Scientist: A lone arginine sits among the leucines, alanines and aspartates of a helix-and-loop patch on our target, 2-amino-4-hydroxy-6-hydroxymethyldihydropteridine pyrophosphokinase.

The target sequence is: MTTVLLSLGSNVQPRRYLHAAVAALRERFGALQVSPAYRTAAVGFDGPAFLNNAVAIETDLPLQELDDWLHALEDAHGRDRSGPRFSDRTLDIDVVFYGDLVVEGPGHLRIPRPELKHAFVLKPLADIAPDFIDPVSGLDLATLWRAHAQFGEAFEVVDLD

The starting design, an 82-residue minibinder, is: SIEEAKRRLKEEFGRTAAEFGPESEPAVAVFVKYLLLQQLGPEAGANFDRIMTDPALYRRNAEFLREILRRLRRRLRRLLRR

Computed backbone of the complex, before any changes:
Amino acid sequence: MTTVLLSLGSNVQPRRYLHAAVAALRERFGALQVSPAYRTAAVGFDGPAFLNNAVAIETDLPLQELDDWLHALEDAHGRDRSGPRFSDRTLDIDVVFYGDLVVEGPGHLRIPRPELKHAFVLKPLADIAPDFIDPVSGLDLATLWRAHAQFGEAFEVVDLD
Amino acid sequence: SIEEAKRRLKEEFGRTAAEFGPESEPAVAVFVKYLLLQQLGPEAGANFDRIMTDPALYRRNAEFLREILRRLRRRLRRLLRR
């Protein structure tokens, strides 16, 4: 069993699509830890605000099989992979951490994800997995969040239910 | 740039380690900033510096900071064995 930390985002019917994603993950992987969802501004383009949250799972699936399954879940929710990067997302699910594995680029399966530096990724992860060790820095997520420039800022929580 | 920030922190570590020792609290604090830069970008080091240099923040967080530094000294020792 490997602890995997996922980051979820949506800015098209985001409550609906995040709720559906969490339900699908629970059905596939059983008991989950699910963070609050936060409303955040779109990064890299002018678009609707996102909802972002995090999910922690335990799995025996190898990283590639997990990534394939997550891509299929995204595809089922109409993700357009041909559009510009940083565009509207029906459902975006990234593997941020896969145990203590470090996979460097190039490629889409870069782990830990470089987007970890954004509050919309780091804060939800720190909510549910504060003691999890980032294998690159050796620091836990609570420490990384406390050092983040936006630590202490108020974030708008949105109920997915 | 992130590469310039990395170079500056390596130089700071060298000076600090020479003056106080490579496992001293000042040197380990510079090492923590280097790790934060890698994961969070250049602004994370400034926030860590603010915590370390503001007496009110430092007092409130002293146990937290000592735990971080203690945890990372083992990793620093492995890096310095080269």

Colleague: That arginine is the target's Arg146. All the structures and binding changes here are computed, not measured.

Scientist: Binder Gln39 hydrogen-bonds to target Asp134 and rests on Val136, while binder Leu40 lies against Leu144 and His148. Is the Q39H/L40S variant predicted to be the better binder?

Colleague: No, it is predicted to be far worse, with no reliable placement on the target. Losing an amide and a hydrophobic side chain together probably undermines helix 2's grip, though their shares can't be separated.

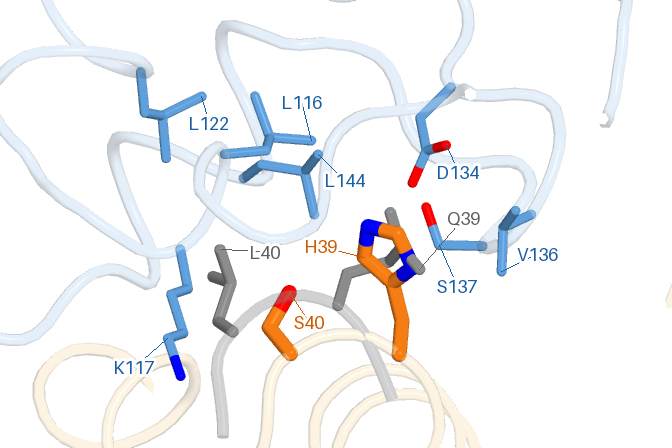
Q39H/L40S near target Asp134, Val136 and Leu144, with old side chains gray, new ones orange and target residues blue. Here and below, any dashes link polar atoms that lie close in one sampled model; the text follows the consensus of the predictions, so the two can differ.

Scientist: Binder Ala44, in helix 3, just grazes target Ala147. Is A44F likely to make the binder stickier?

Colleague: No, likely less sticky. The bound arrangement becomes uncertain, perhaps because there is too little room for a ring.

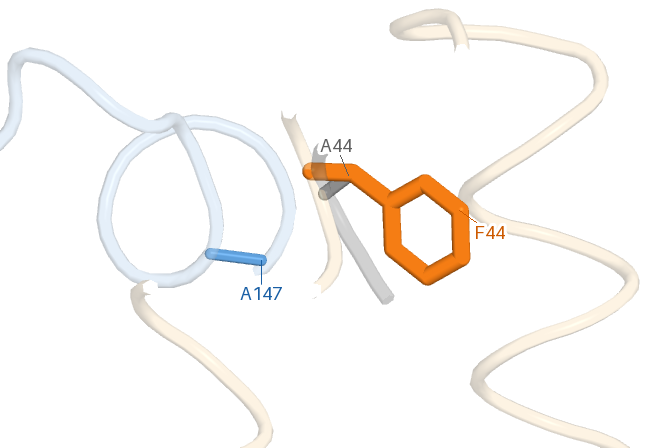
A44F beside target Ala147.

Scientist: Binder Asn61, in helix 4, hydrogen-bonds to target Arg146. What is the expected effect of N61M?

Colleague: It is expected to diminish binding greatly, and no convincing complex emerges. Methionine lacks the amide oxygen that accepts a hydrogen bond from arginine, which may explain the loss.

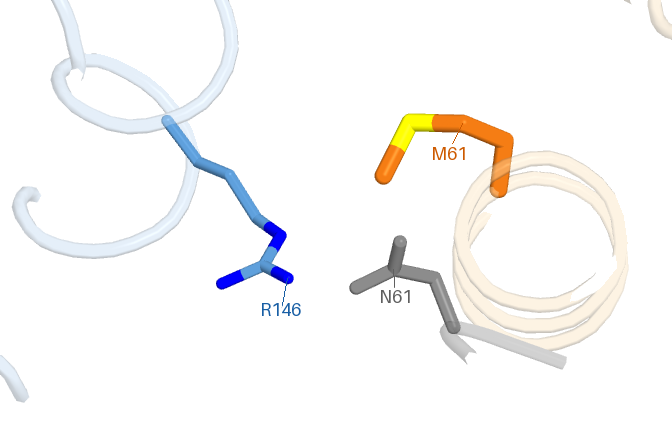
N61M overlaid on the earlier design's pose, beside target Arg146.

Scientist: Binder Asn47, in helix 3, touches target Ala147 and hydrogen-bonds to the backbone of Arg146 and His148. True or false: Q39H/N47I, which also replaces Asp134's partner, would boost affinity.

Colleague: False; predicted affinity falls steeply, and the binder has no dependable pose. Isoleucine's side chain cannot hydrogen-bond, and histidine may not reach Asp134 as glutamine does. Either mutation could be responsible.

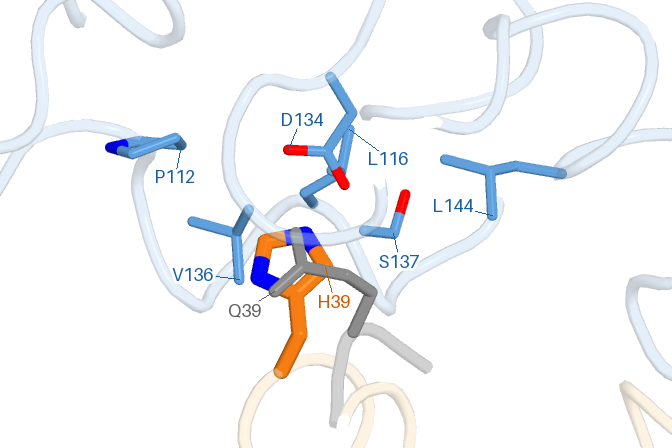
Q39H near target Asp134, Val136 and Ser137.

Scientist: N47E/R75Q changes that same asparagine along with binder Arg75, which reaches from helix 4 to bond with the backbone of target Val136 and Ser137. Is affinity expected to increase?

Colleague: No, a large decrease is expected, so the starting sequence remains the working design. No trustworthy pose shows why, but backbone carbonyls need donors: glutamate's side chain offers none, and glutamine has less reach than arginine.

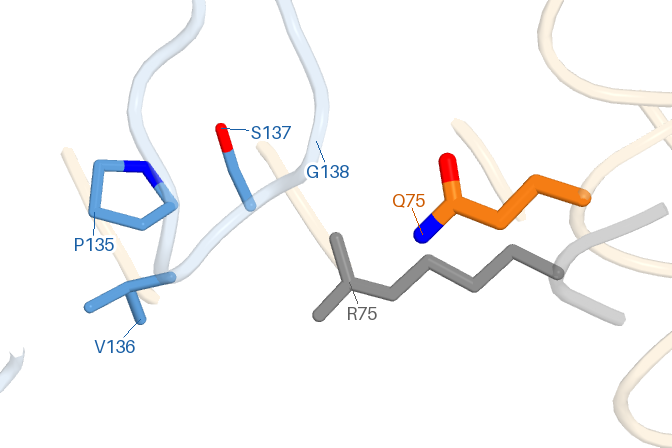
R75Q beside the target loop from Pro135 to Gly138.

Scientist: Binder Leu36, in helix 2, sits against target Leu139 and Ala147. Is the L36F design predicted to bind better?

Colleague: No, it is predicted to be worse. The ring keeps both partners and adds target Leu144, so the contacts alone don't explain the decline.

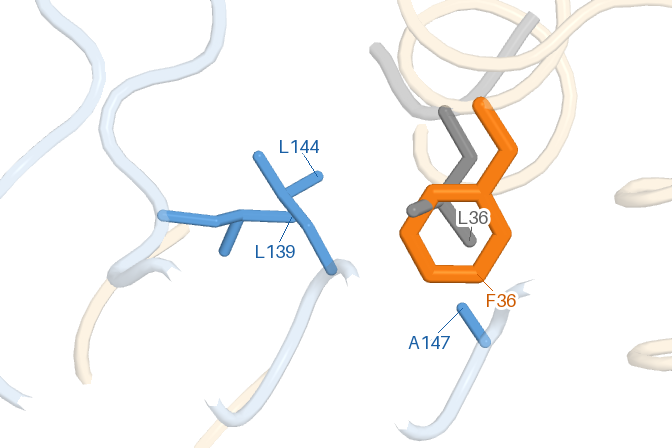
L36F among target Leu139, Leu144 and Ala147.

Scientist: Binder Arg71, in helix 4, forms a salt bridge with target Asp140. Is R71Q likely to make the binder stickier?

Colleague: Yes, likely much stickier, and this becomes the working design. Gln71 nestles against target Leu139 and Asp140, hydrogen-bonding to Thr143 and to both the side chain and backbone of Asp140. A shorter amide that both donates and accepts seems to fit better than arginine, even though binder Glu67 now lies near the similarly charged Asp140.

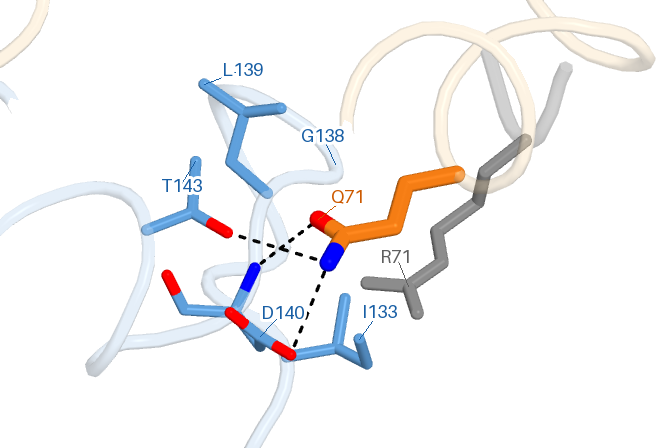
R71Q with target Leu139, Asp140 and Thr143.

Scientist: Binder Phe48 shares a backbone hydrogen bond with target Ala147, and binder Ile68 leans on Thr143. What should we expect from F48Y/I68R?

Colleague: Binding is expected to drop far below the working design's. The binder shifts, Tyr48 only brushes Ala147, and Arg68 finds no lasting partner. Binder Leu36 picks up target Leu139, but Gln71 loses both that residue and its bond to Asp140's backbone. Either the added hydroxyl or the long, charged side chain could be upsetting the fit.

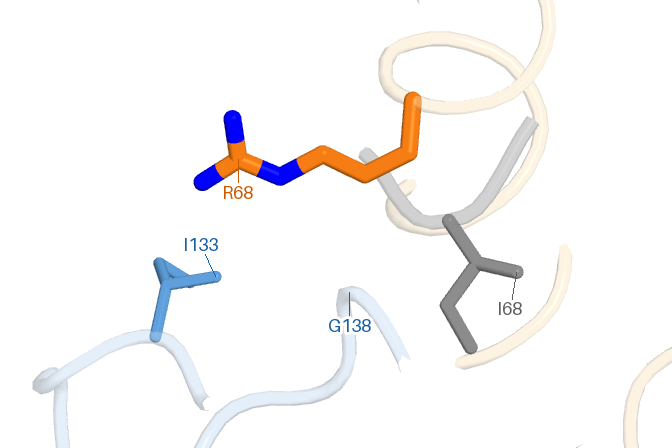
I68R near target Ile133 and Gly138, with the old binder overlaid on the new pose.

Scientist: Binder Gln39 still bonds to target Asp134, while Glu43, in a binder loop, skims Ala149. True or false: Q39L/E43H would boost affinity.

Colleague: False; computed affinity goes down sharply, with no credible complex. Leucine cannot replace the bond to Asp134. Each design lacking Gln39 fares badly, suggesting that its amide matters, though each carries a second mutation.

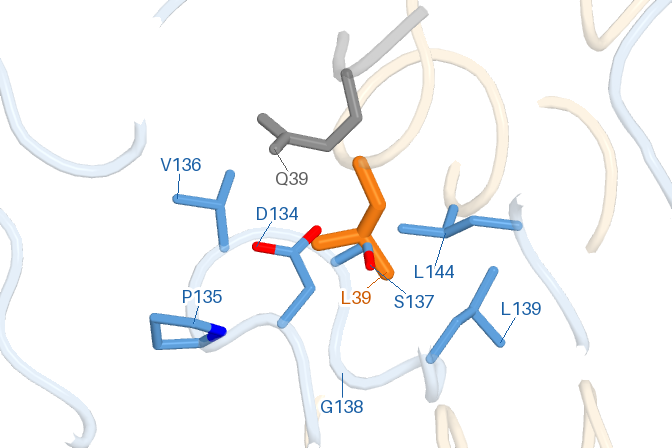
Q39L overlaid on the earlier design's pose, near target Asp134 and Val136.

Scientist: In the working design, Leu40 rests on target His148. Is L40E expected to increase affinity?

Colleague: No, a large decrease is expected. Glu40 makes only glancing contact with target Lys117, while binder Gln39 loses its packing on Val136 and Gln71 its packing on Leu139. A carboxylate is costly to shield from water, so it probably suits this largely nonpolar spot poorly.

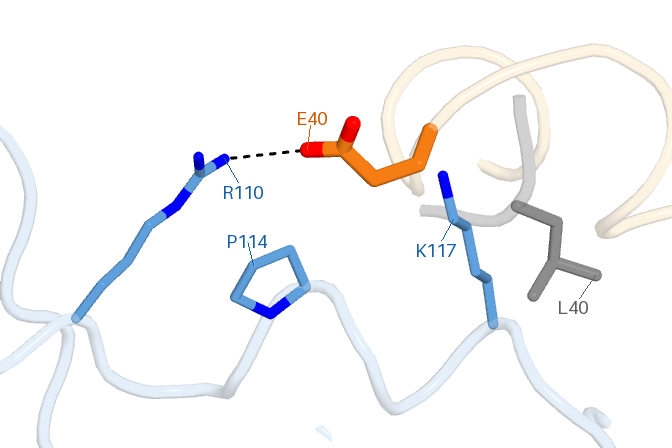
L40E near target Arg110, Pro114 and Lys117, with the old binder overlaid on the new pose.

Scientist: Binder Asn47 now bonds to the backbone of target Arg146 and lies against Ala147, with which it also shares a main-chain hydrogen bond. Is the N47W variant predicted to be the better binder?

Colleague: No, it is predicted to be comparable, so asparagine stays. Trp47 loses both hydrogen bonds but still covers Ala147, and binder Glu43 settles against target Ala149. Packing by the broad ring may make up for the missing bonds.

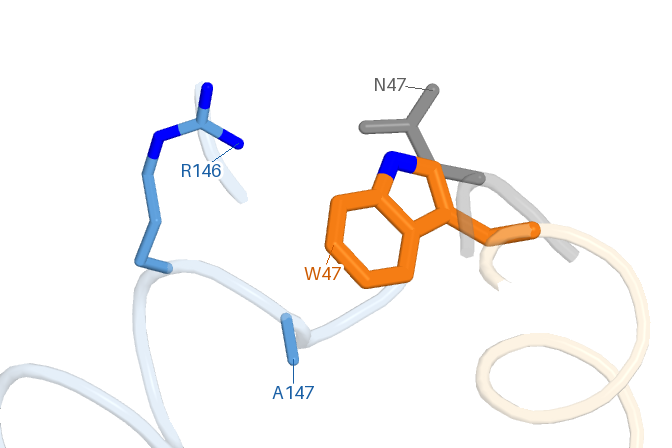
N47W beside target Arg146 and Ala147, with the old binder overlaid on the new pose.

Scientist: L40A/Q71R trims the leucine on target His148 and replaces the glutamine bonded to Asp140 and Thr143. Is that likely to be stickier?

Colleague: No, likely much less sticky. Ala40 scarcely reaches target Lys117, Leu144 and His148, and Arg71 bonds to the backbone of Gly138 instead. This fits the preference for glutamine at 71, although lost leucine packing may contribute.

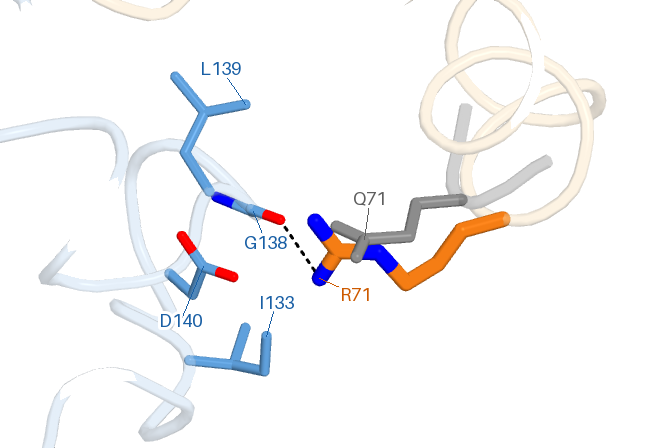
Q71R near target Gly138, Leu139 and Asp140, with the old binder overlaid on the new pose.

Scientist: In the working design, Ala44 presses against target His148 and makes a main-chain hydrogen bond with Ala149. What is the expected effect of A44G?

Colleague: It is expected to enhance binding, and it joins R71Q in the working design. Gly44 gives up the His148 contact but keeps the bond to Ala149, and binder Ala46 now touches Ala149 too. Removing the methyl may let helix 3 sit more snugly, which would also fit phenylalanine's poorer showing here.

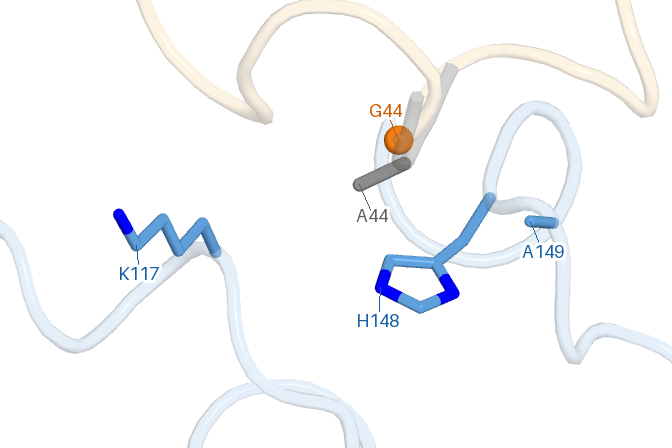
A44G near target Lys117, His148 and Ala149.

Scientist: Binder Leu40 still meets target His148, and binder Phe48 both rests on Ala147 and bonds to it through the backbone. True or false: L40E/F48A would boost affinity.

Colleague: False; predicted affinity falls a long way, and the binder's position becomes uncertain. L40E is already damaging alone in an earlier design, so we can't tell what removing the ring costs.

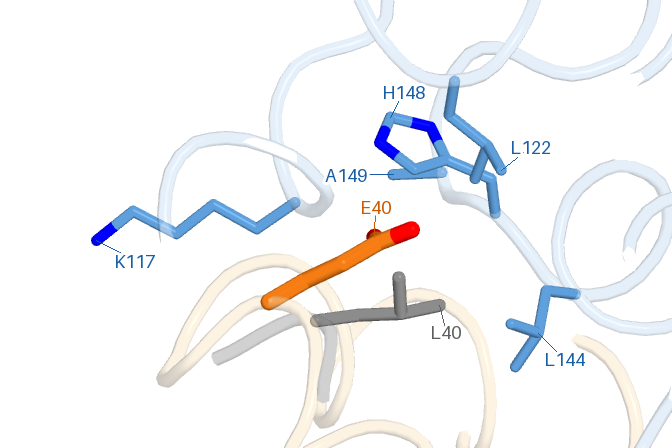
L40E overlaid on the earlier design's pose, near target Lys117, Leu144 and His148.

Scientist: Binder Glu19, in helix 1, has no regular partner on the target, while Leu72, in helix 4, touches target Leu139. Is E19R/L72G expected to increase affinity?

Colleague: Yes, an increase is expected, and both mutations enter the working design. Arg19 has no lasting target contact either, and Gly72 hardly reaches Leu139. Elsewhere, binder Leu35 gains target Leu139, Leu40 gains Leu144, and Phe64 trades Thr143 for Ala147. The helices may be settling into closer packing, but neither mutation can be credited alone.

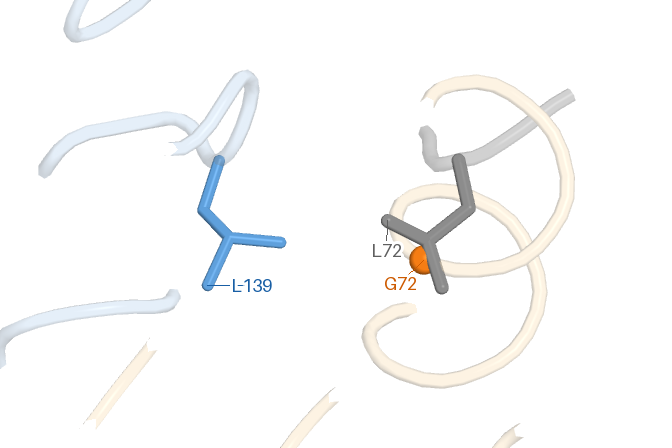
L72G beside target Leu139.

Scientist: Binder Ile68 sits on target Thr143. Is the I68V design predicted to bind better?

Colleague: No, the prediction is about the same, and isoleucine stays. Val68 keeps the Thr143 contact, and binder Phe64 regains its own. A slightly smaller branched, nonpolar side chain apparently does the same job.

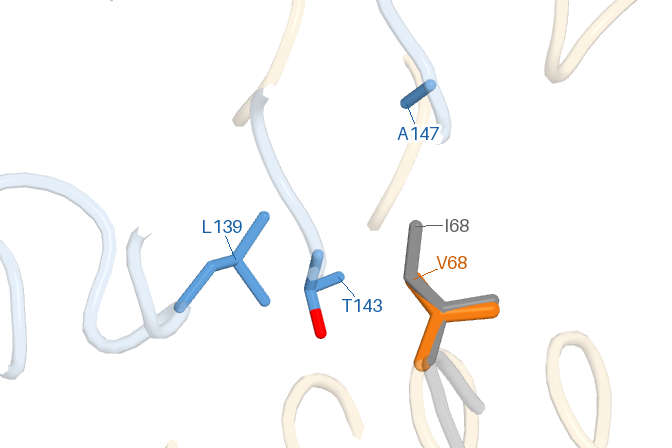
I68V among target Leu139, Thr143 and Ala147.

Scientist: Binder Phe64, in helix 4, lies across target Arg146 and Ala147. Is F64A likely to make the binder stickier?

Colleague: No, likely unchanged, so it isn't kept. Ala64 still touches Arg146, binder Asn47 gains target Phe151, and binder Arg50 bonds to Ala149's backbone. Meanwhile, binder Gln38, Leu40 and Gln71 lose their packing against target Val136, Leu144 and Thr143, respectively. The gains and losses may roughly cancel.

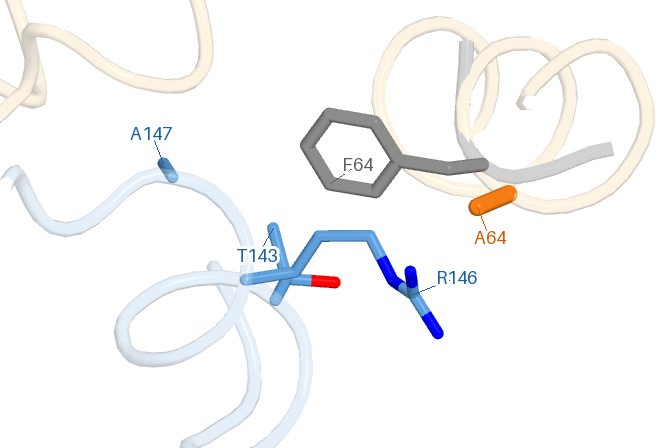
F64A near target Thr143, Arg146 and Ala147.

Scientist: Binder Gln38, in helix 2, leans on target Val136. What is the expected effect of Q38F?

Colleague: It is expected to have essentially no effect, and glutamine stays. Phe38 also meets Val136, and binder Phe64 again reaches target Thr143. This contact seems to be served equally well by an amide or a ring.

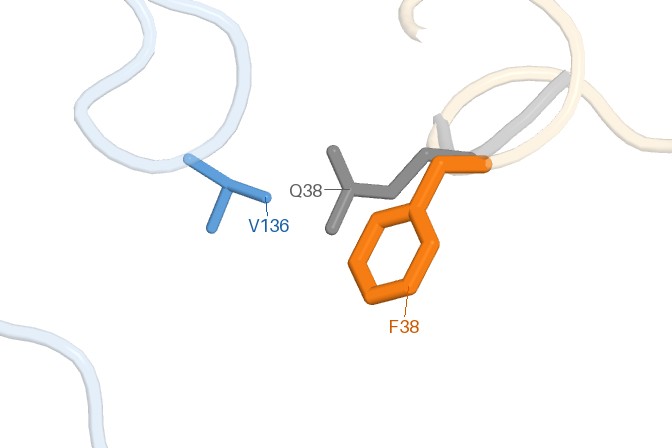
Q38F beside target Val136.

Scientist: Which design comes out best overall?

Colleague: The one carrying E19R/A44G/R71Q/L72G. It is predicted to bind far better than the start, with a confidently modelled interface.

Its sequence is: SIEEAKRRLKEEFGRTAARFGPESEPAVAVFVKYLLLQQLGPEGGANFDRIMTDPALYRRNAEFLREILRQGRRRLRRLLRR

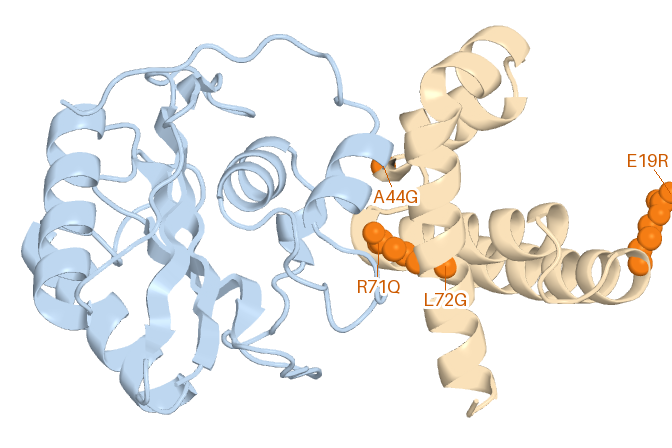
The final complex, with the target pale blue, the binder pale orange and the side chains that differ from the start as orange spheres.

Scientist: So what does this target want from a binder?

Colleague: The predictions favor neutral amides facing its charged residues: Gln71 at target Asp140 and Thr143, Asn61 at Arg146, and probably Gln39 at Asp134. Between them, they favor aliphatic packing, with Leu40 on target Leu144 and His148, leucine at 36 by Ala147, and isoleucine or valine at 68 on Thr143. Helix 3 meets target Ala147 and Ala149 backbone to backbone, and does better with glycine at 44. Binder Arg75 holds the target's loop at Val136 and Ser137, though its contribution is never isolated, and Arg19 and Gly72 are favored only as a pair. There is some freedom at binder positions 38, 47 and 64.

The predictions argue against rings at 36 or 44, glutamate at 40 and methionine at 61. They also disfavor arginine at 71, where a salt bridge does far less well than a closely fitting glutamine.